# Reshaping a nanobody against a DUF721 protein

The target is a DUF721 domain-containing protein from a Bacteroidota bacterium, and the sequence used may be just one domain of it. The binding site is mostly helical, mixing greasy side chains with lysines and glutamates.

Target sequence: MKKGNQKTLGDAIEEYLKAFRLDGKLAETRAISSWEKLMGPAISKHTKSIYIKNKTLYISFDSAVLRKELSFAKDKIKSMLNKEAGIEVITEVFLS

The binder is a 112-residue nanobody, starting from this sequence: EVQLVESGGGLVQAGGSLRLSCVASGIDFSRAILAWYRQPPGNERDWVATILTSLEYYADSVKGRFTVSRDNAKNTLYLQMNSLEPEDTATYYCWDFDEYIWGQGTLVTVSS

Co-folded model of the target and the binder:
């Protein structure tokens, strides 16, 4: 038998998640973690920094040729990482 | 339909060579970012090589022995494997970055 008040349980869980913003932070972490997994160690070594701020993915490289090559794939990077995150955590990609 | 089909695997003696092929359909192959991965028996899938339009990257364990290449006219990705070692025994998969898709794999067995 259910506890007889599903709306109360659902409200409490939803409020808890919103108050801590847990799902957004975990999803961003999943997105960033998938970069290294999908591109492999060699490309990760050329990645100086990677982070998300205000739904913008910032990636910096120590190889100008690599940065240029990946600049043509910004939409693919965004799409792939959002898929790994499970929600839309990235709306823009900035390569430097 | 997007599809990746690997071929060219088989049994080879240590020190030998083999060339794997991956034929792609349903993708914009000339702009694709493609990779080879391998899964040794009983182990996790490991990255082998990645190819962009003008750049190639290799795992340290295969540098100097393996060469990734592409033929855009044939929509085919290649992996030339030289100086094969028993540790190279694995099922080899191609991967398309954009479509997030794997092929079915081709088995390479290197005997000592």
């Amino acid at each position: 038998m259910k506890k007889g008040n599903q709306k109360t349980l659902g409200d409490a869980i939803e409020e808890y998640l919103k108050a801590f913003r847990l799902d957004g932070k975990l999803a961003e972490t999943r997105a960033i973690s998938s970069w290294e997994k999908l591109m492999g160690p060699a490309i990760s070594k050329h990645t100086k920094s990677i982070y998300i701020k205000n739904k913008t993915l910032y990636i910096s490289f120590d190889s100008a040729v690599l940065r240029k090559e990946l600049s043509f794939a910004k939409d693919k990077i965004k799409s792939m990482l959002n898929k790994e995150a499970g929600i839309e955590v990235i709306t823009e990609v900035f390569l430097s | 339909e997007v599809q990746l089909v690997e071929s060219g695997g088989g049994l080879v003696q240590a020190g030998g060579s083999l060339r794997l092929s991956c034929v792609a359909s349903g993708i914009d192959f000339s702009r694709a970012i493609l990779a080879w991965y391998r899964q040794p028996p009983g182990n996790e899938r490991d990255w082998v090589a990645t190819i962009l339009t003008s750049l190639e990257y290799y795992a340290d364990s295969v540098k100097g022995r393996f060469t990734v290449s592409r033929d855009n006219a044939k929509n085919t990705l290649y992996l030339q494997m030289n100086s094969l070692e028993p540790e190279d025994t694995a099922t080899y998969y191609c991967w398309d970055f954009d479509e997030y898709i794997w092929g079915q794999g081709t088995l390479v067995t290197v005997s000592s």

Numbering runs sequentially along each chain, without an antibody scheme. Every structure and binding effect here is a computed prediction, and however plausible, none has been measured.

Initially, binder framework residues Y37 and W47 meet the target's K37–A42 stretch, CDR2 gathers around target E69 and I43, and CDR3 lies against target residues including K76, M80 and E84. Each candidate is compared with the working design, the best so far.

## F97M, D98Q and Y100S

What happens when CDR3 loses two rings and a charge? Binder F97 packs against target M39, K76, I77 and M80, and D98 against K76. Y100 touches L38, M80, K83 and E84, hydrogen-bonding to the last.

The trio is predicted to be advantageous and becomes the working design. M97 retains the greasy contacts, Q98's backbone bonds to target S79, and S100 keeps the E84 bond. The backbones of binder E99 and S100 also bond to target K83. Slimmer side chains may let the loop settle closer, though no single substitution can take credit.

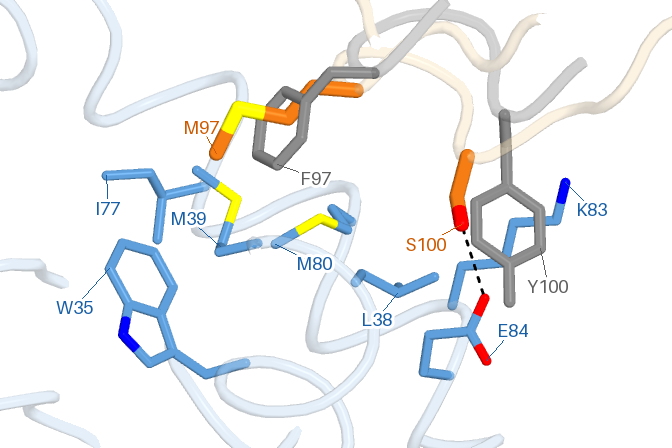
F97M and Y100S near target M39, M80 and E84, with old side chains gray, new ones orange and target residues blue. Each close-up shows one of several predicted models, with close polar atoms joined by dashes; only those that persist from model to model count as bonds in the text.

## S54V and Q98R

Can valine and arginine replace two neutral polar residues? S54 in CDR2 hydrogen-bonds to target E69 through both backbone and side chain, while Q98 contacts target K76 and S79.

The pair is predicted to be tolerated, with no real gain, so the working design stands. V54 keeps the backbone bond and packs against E69, and R98 adds a salt bridge to target D75. A gain and a loss may cancel, or both may be minor.

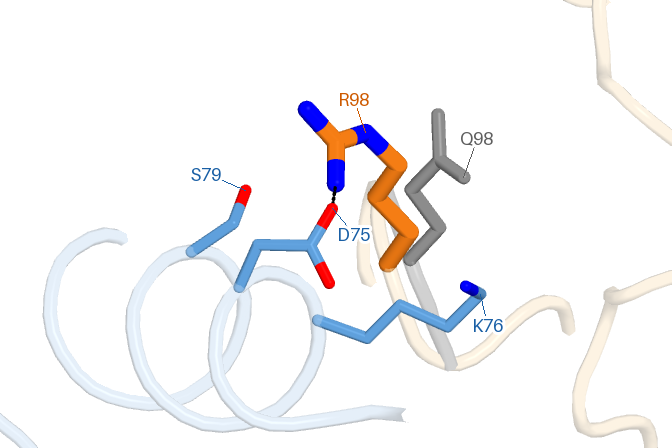
Q98R beside target D75, K76 and S79.

## S54N and S100A

How do the two glutamate-binding serines respond to change? Binder S54 bonds to target E69, while S100 touches M80 and bonds to K83 and E84.

The prediction is that this pair is damaging. N54 preserves the E69 bonds, but A100 merely rests against K83. Losing the hydroxyl at 100 is the likelier cause, although it is not isolated.

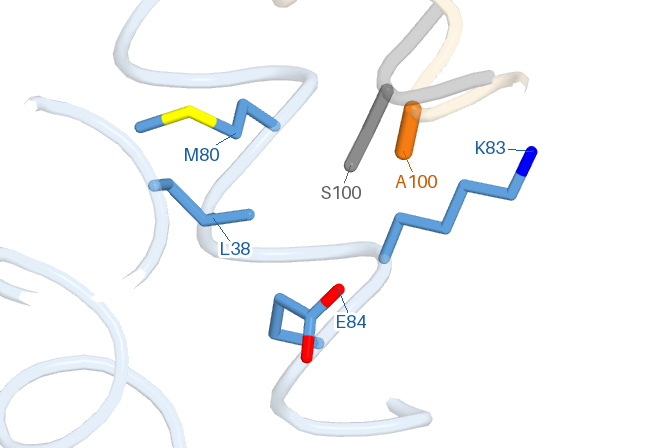
S100A near target M80, K83 and E84.

## S54A, M97F and Q98D

What if two original CDR3 residues return, alongside alanine at 54? Binder S54 bonds to target E69, M97 packs against M39, I77 and M80, and Q98 meets K76 and S79.

This candidate is predicted to be damaging. D98 forms a salt bridge with K76 and F97 fills the greasy patch, but the side-chain bond to E69 and the backbone bonds to S79 and from binder E99 to K83 disappear. CDR3 may sit less well.

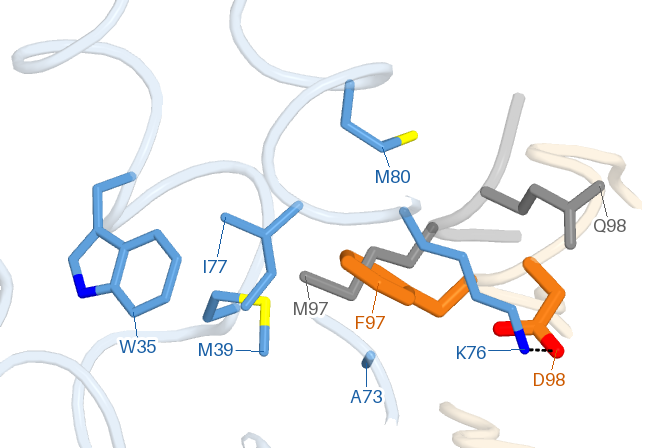
M97F and Q98D near target M39, K76, I77 and M80.

## L52T, Y57H and I101M

Can CDR2 be more polar? Binder L52 packs against target E69 and L70, and Y57 against A42, I43 and L66. In CDR3, I101 only grazes target K83.

Together these are predicted to be severely damaging. No reliable bound structure emerges, so there are no new contacts to inspect. Thinning CDR2's hydrophobic surface is one possible cause.

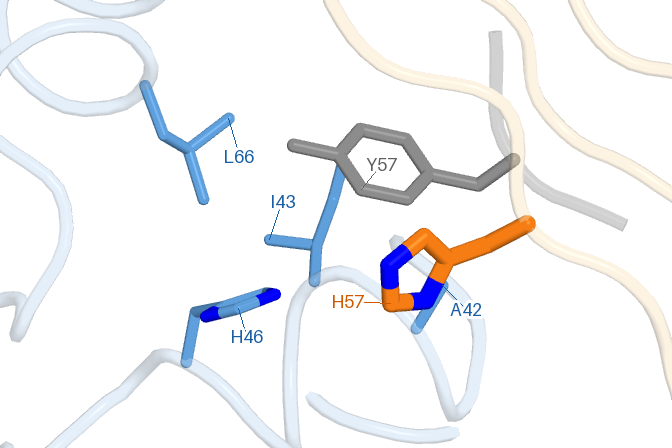
Y57H overlaid near target A42, I43, H46 and L66.

## R31D

What does reversing a CDR1 charge do? Binder R31 makes only glancing contact with target K76.

On its own, the substitution is predicted to be advantageous, and it joins the working design. D31 forms a salt bridge with K76. Replacing a positive charge near a lysine with a negative one probably turns repulsion into attraction.

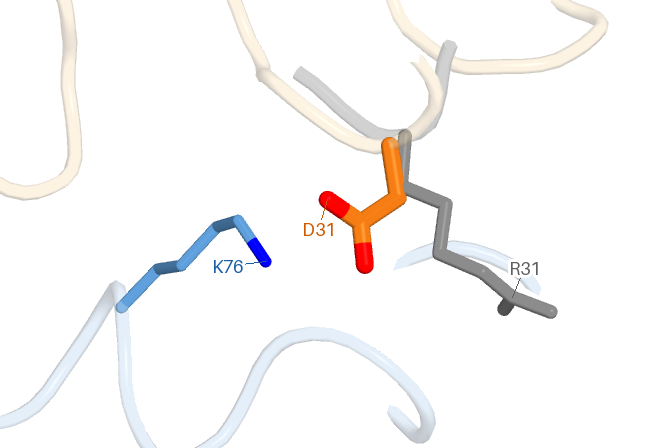
R31D beside target K76.

## S30E

Does the neighboring position also suit an acid? Binder S30 has no lasting contact with the target.

Glutamate is predicted to be tolerated but no better, and is not kept. E30 finds no partner, and binder D31's salt bridge to target K76 drops out. That this costs little hints that removing arginine was part of R31D's benefit.

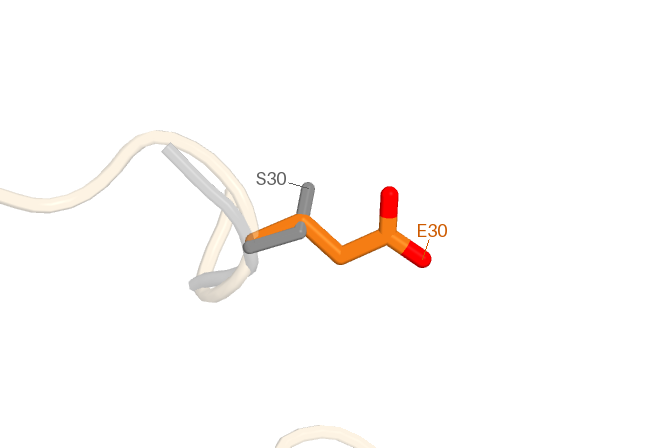
S30E, with no target residue close enough to draw.

## E56T and Y57L

What about trimming two adjacent CDR2 residues? Binder E56 stays clear of the target, while Y57 lies against target A42, I43 and L66.

The pair is predicted to be advantageous and is carried forward. T56 is also out of contact, and L57 keeps A42 and I43. Binder T50 and L55 give up some packing, but I33 now reaches target A73 and K76, and D31's backbone bonds to K76. The nanobody may be leaning toward CDR1, though either substitution could be responsible.

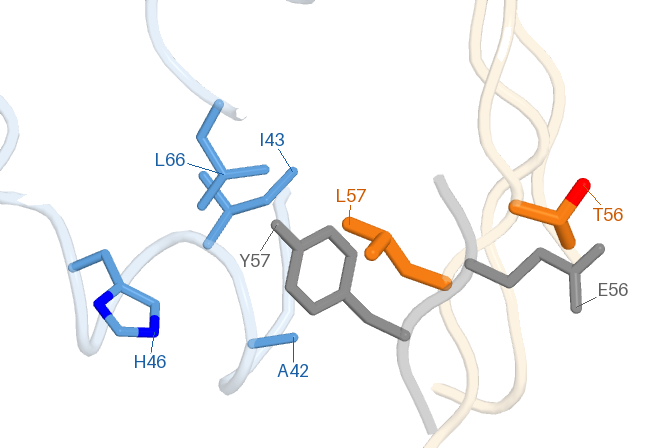
E56T and Y57L near target A42, I43, H46 and L66.

## D31R, S54R and S100N

How do two arginines and an asparagine fare? Binder D31 pairs with target K76, S54 bonds to E69, and S100 bonds to E84.

A heavily damaging effect is predicted, and the nanobody shifts position. R31 and N100 have no stable partners, and binder I33 loses its packing. R54 keeps the backbone bond to E69 but approaches target K68. Like-charge repulsion and lost polar contacts probably both contribute.

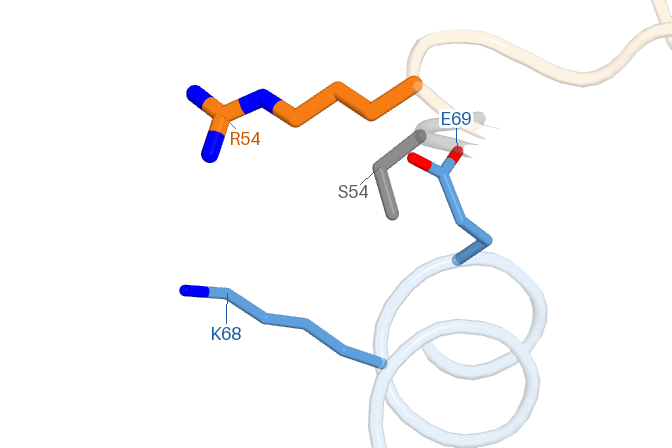
S54R beside target K68 and E69, with the two binders superimposed.

## S30E alongside T56 and L57

Does this substitution behave differently now that CDR1 has more contacts? Binder S30 itself still has no steady partner.

Again it is predicted to be tolerated, with no gain, and the working design keeps serine. E30 stays off the target, and D31 again loses its salt bridge to target K76. Extra charge here seems to buy nothing.

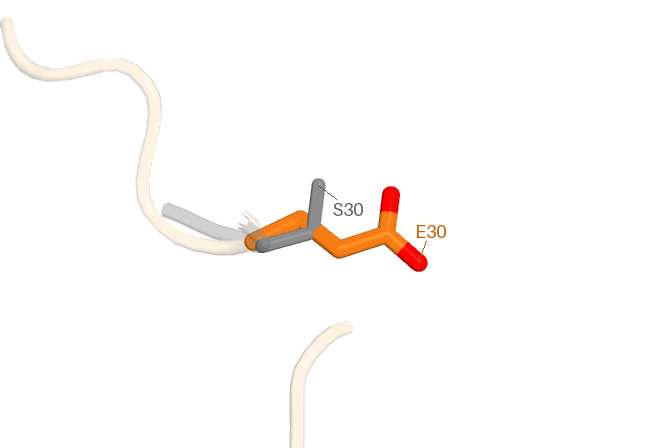
The S30E substitution, with no target residue near enough to show.

## A32D, I33D and L55R

Can charges replace three nonpolar residues? In CDR1, A32 brushes target K76 and I33 packs against A73 and K76. In CDR2, L55 rests on target E69.

The set is predicted to be severely damaging, and no dependable complex is modelled. Opposite charges are nearby, but aspartate at 33 would replace a greasy contact, and burying charge is costly. That is a suspicion, since all three changed together.

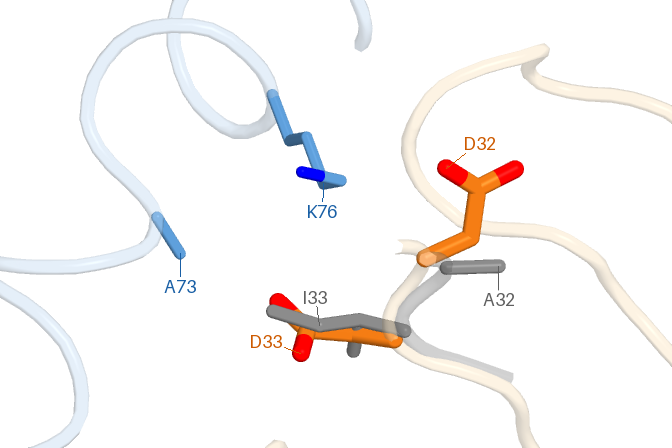
A32D and I33D overlaid near target A73 and K76.

## D31T and S54P

What do threonine and proline do at two polar contacts? Binder D31 holds target K76 by a salt bridge and a backbone bond, and S54 bonds to target E69.

This pair is predicted to be very damaging, leaving the binding mode unresolved. Threonine cannot form a salt bridge, and proline has no backbone NH to donate. Every earlier residue at 54 kept a backbone bond to E69, making proline a plausible culprit.

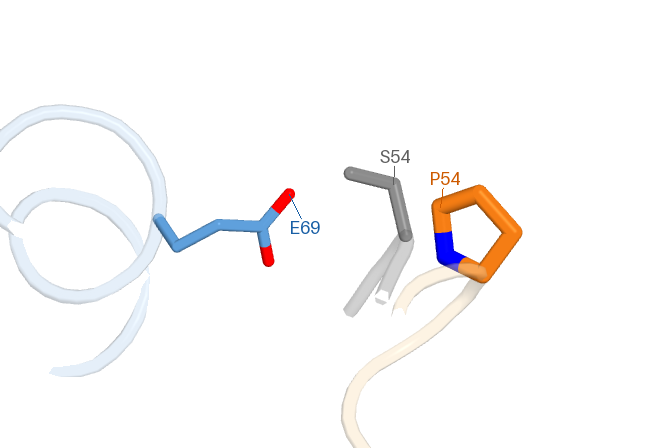
S54P overlaid beside target E69.

## L52A and S54D

Will the CDR2 loop accept a smaller residue and an acid? Binder L52 packs against target E69, which S54 hydrogen-bonds.

The predicted effect is strongly damaging, with no trustworthy placement of the nanobody. Aspartate would face a like charge on E69, while alanine would remove packing. Either could be enough.

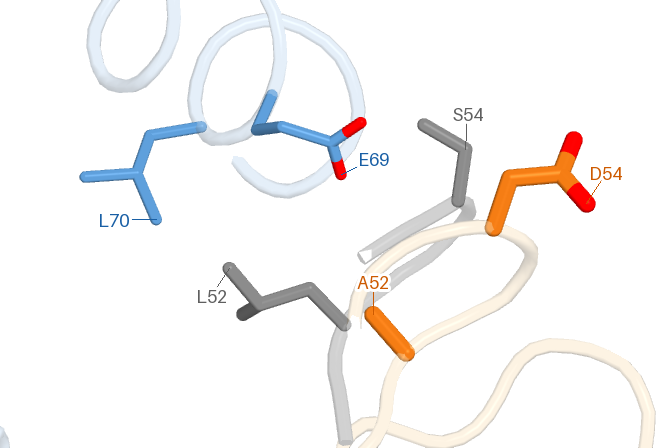
L52A and S54D overlaid near target E69 and L70.

## S100N

Can an amide alone stand in for a hydroxyl? Binder S100 hydrogen-bonds to target E84.

Asparagine is predicted to be damaging. It keeps that bond and touches target M80 and K83, but binder E99 loses its packing on K83, as does W102 on target L38. The larger side chain may nudge its neighbors away.

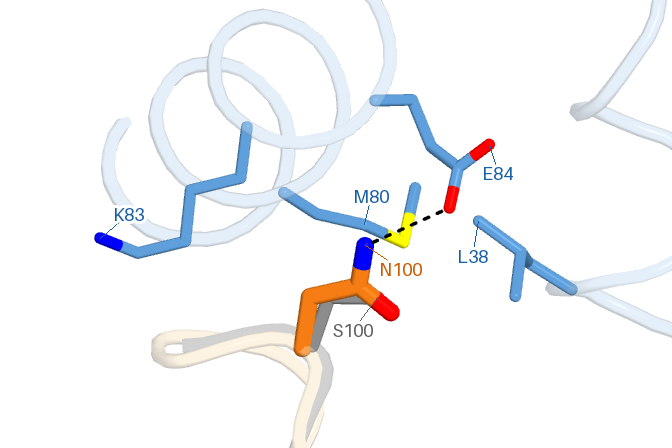
S100N near target L38, M80, K83 and E84.

## Q98D

What does restoring this aspartate do by itself? Binder Q98 packs against target K76 and bonds to S79 through its backbone.

The substitution is predicted to be highly damaging. D98 keeps both contacts and adds a salt bridge to K76, while binder I33 loses target A73, T53 loses F72, and E99 trades packing on K83 for a backbone bond. D98 may compete with binder D31 for the lysine, but the contacts do not fully explain so large a drop.

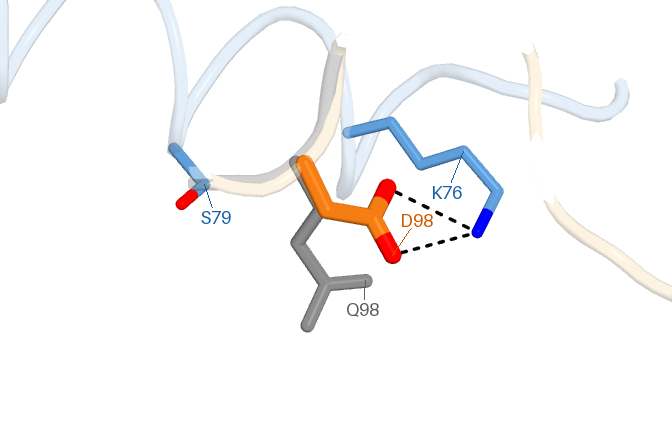
Q98D beside target K76 and S79.

## L52F and L55N

Could an aromatic ring and an amide replace CDR2's leucines at 52 and 55? Both pack against target E69.

They are predicted to be badly damaging. F52 reaches target I43 and L70 as well as E69, and N55 still touches E69, but binder T53 loses its backbone bond to E69 and its packing on F72. The ring may displace the loop, although N55 could share the blame.

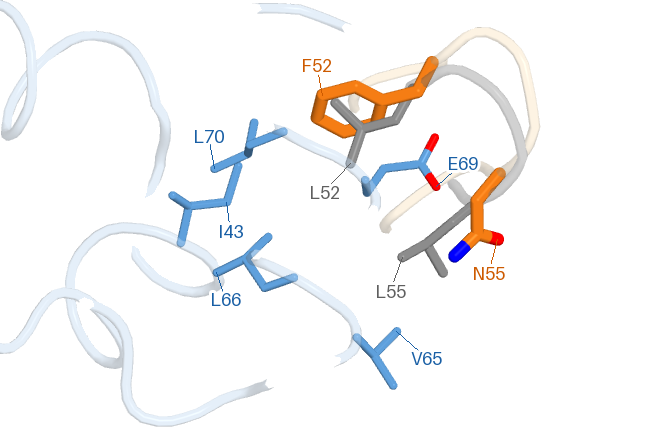
L52F and L55N near target I43, E69 and L70.

## What this target wants

The best design carries R31D, E56T, Y57L, F97M, D98Q and Y100S. It is predicted to bind far better than the start, with a confidently modelled interface.

Final sequence: EVQLVESGGGLVQAGGSLRLSCVASGIDFSDAILAWYRQPPGNERDWVATILTSLTLYADSVKGRFTVSRDNAKNTLYLQMNSLEPEDTATYYCWDMQESIWGQGTLVTVSS

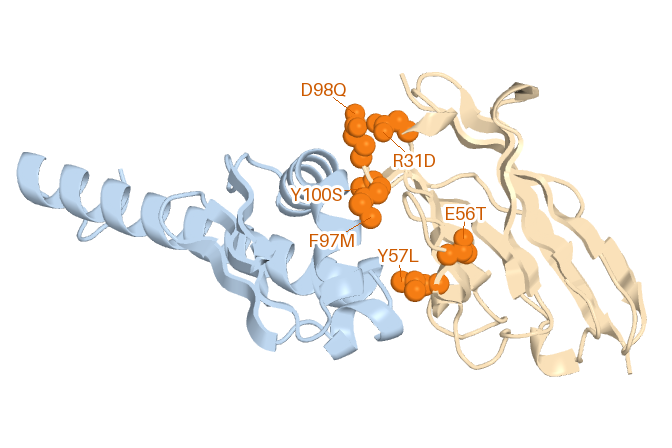
The final complex, with the target pale blue, the binder pale orange and side chains that differ from the start as orange spheres.

The predictions favor a hydrophobic core of contacts. Binder M97 and W95 cover target L38, M39 and M80, I33 meets A73, and L57 meets A42 and I43. Framework Y37, W47 and W102, never varied, lie along target L38–A42.

Around that core, they favor aspartate at binder position 31 for target K76, glutamine or possibly arginine at 98, E99 opposite target K83, and a small hydroxyl at 100 for target E84. Target E69 is best served by backbone hydrogen bonds from binder 53 and 54, flanked by leucines at 52 and 55, with a small neutral residue at 54.

The clearest things to avoid are arginine at 31, aspartate at 98 and asparagine at 100. Proline or charge at 54, charge at 32, 33 or 55, and replacing L52 also look risky, though these appear only in combinations. Here, a new salt bridge is no guarantee of better predicted binding, so check what the neighboring residues lose.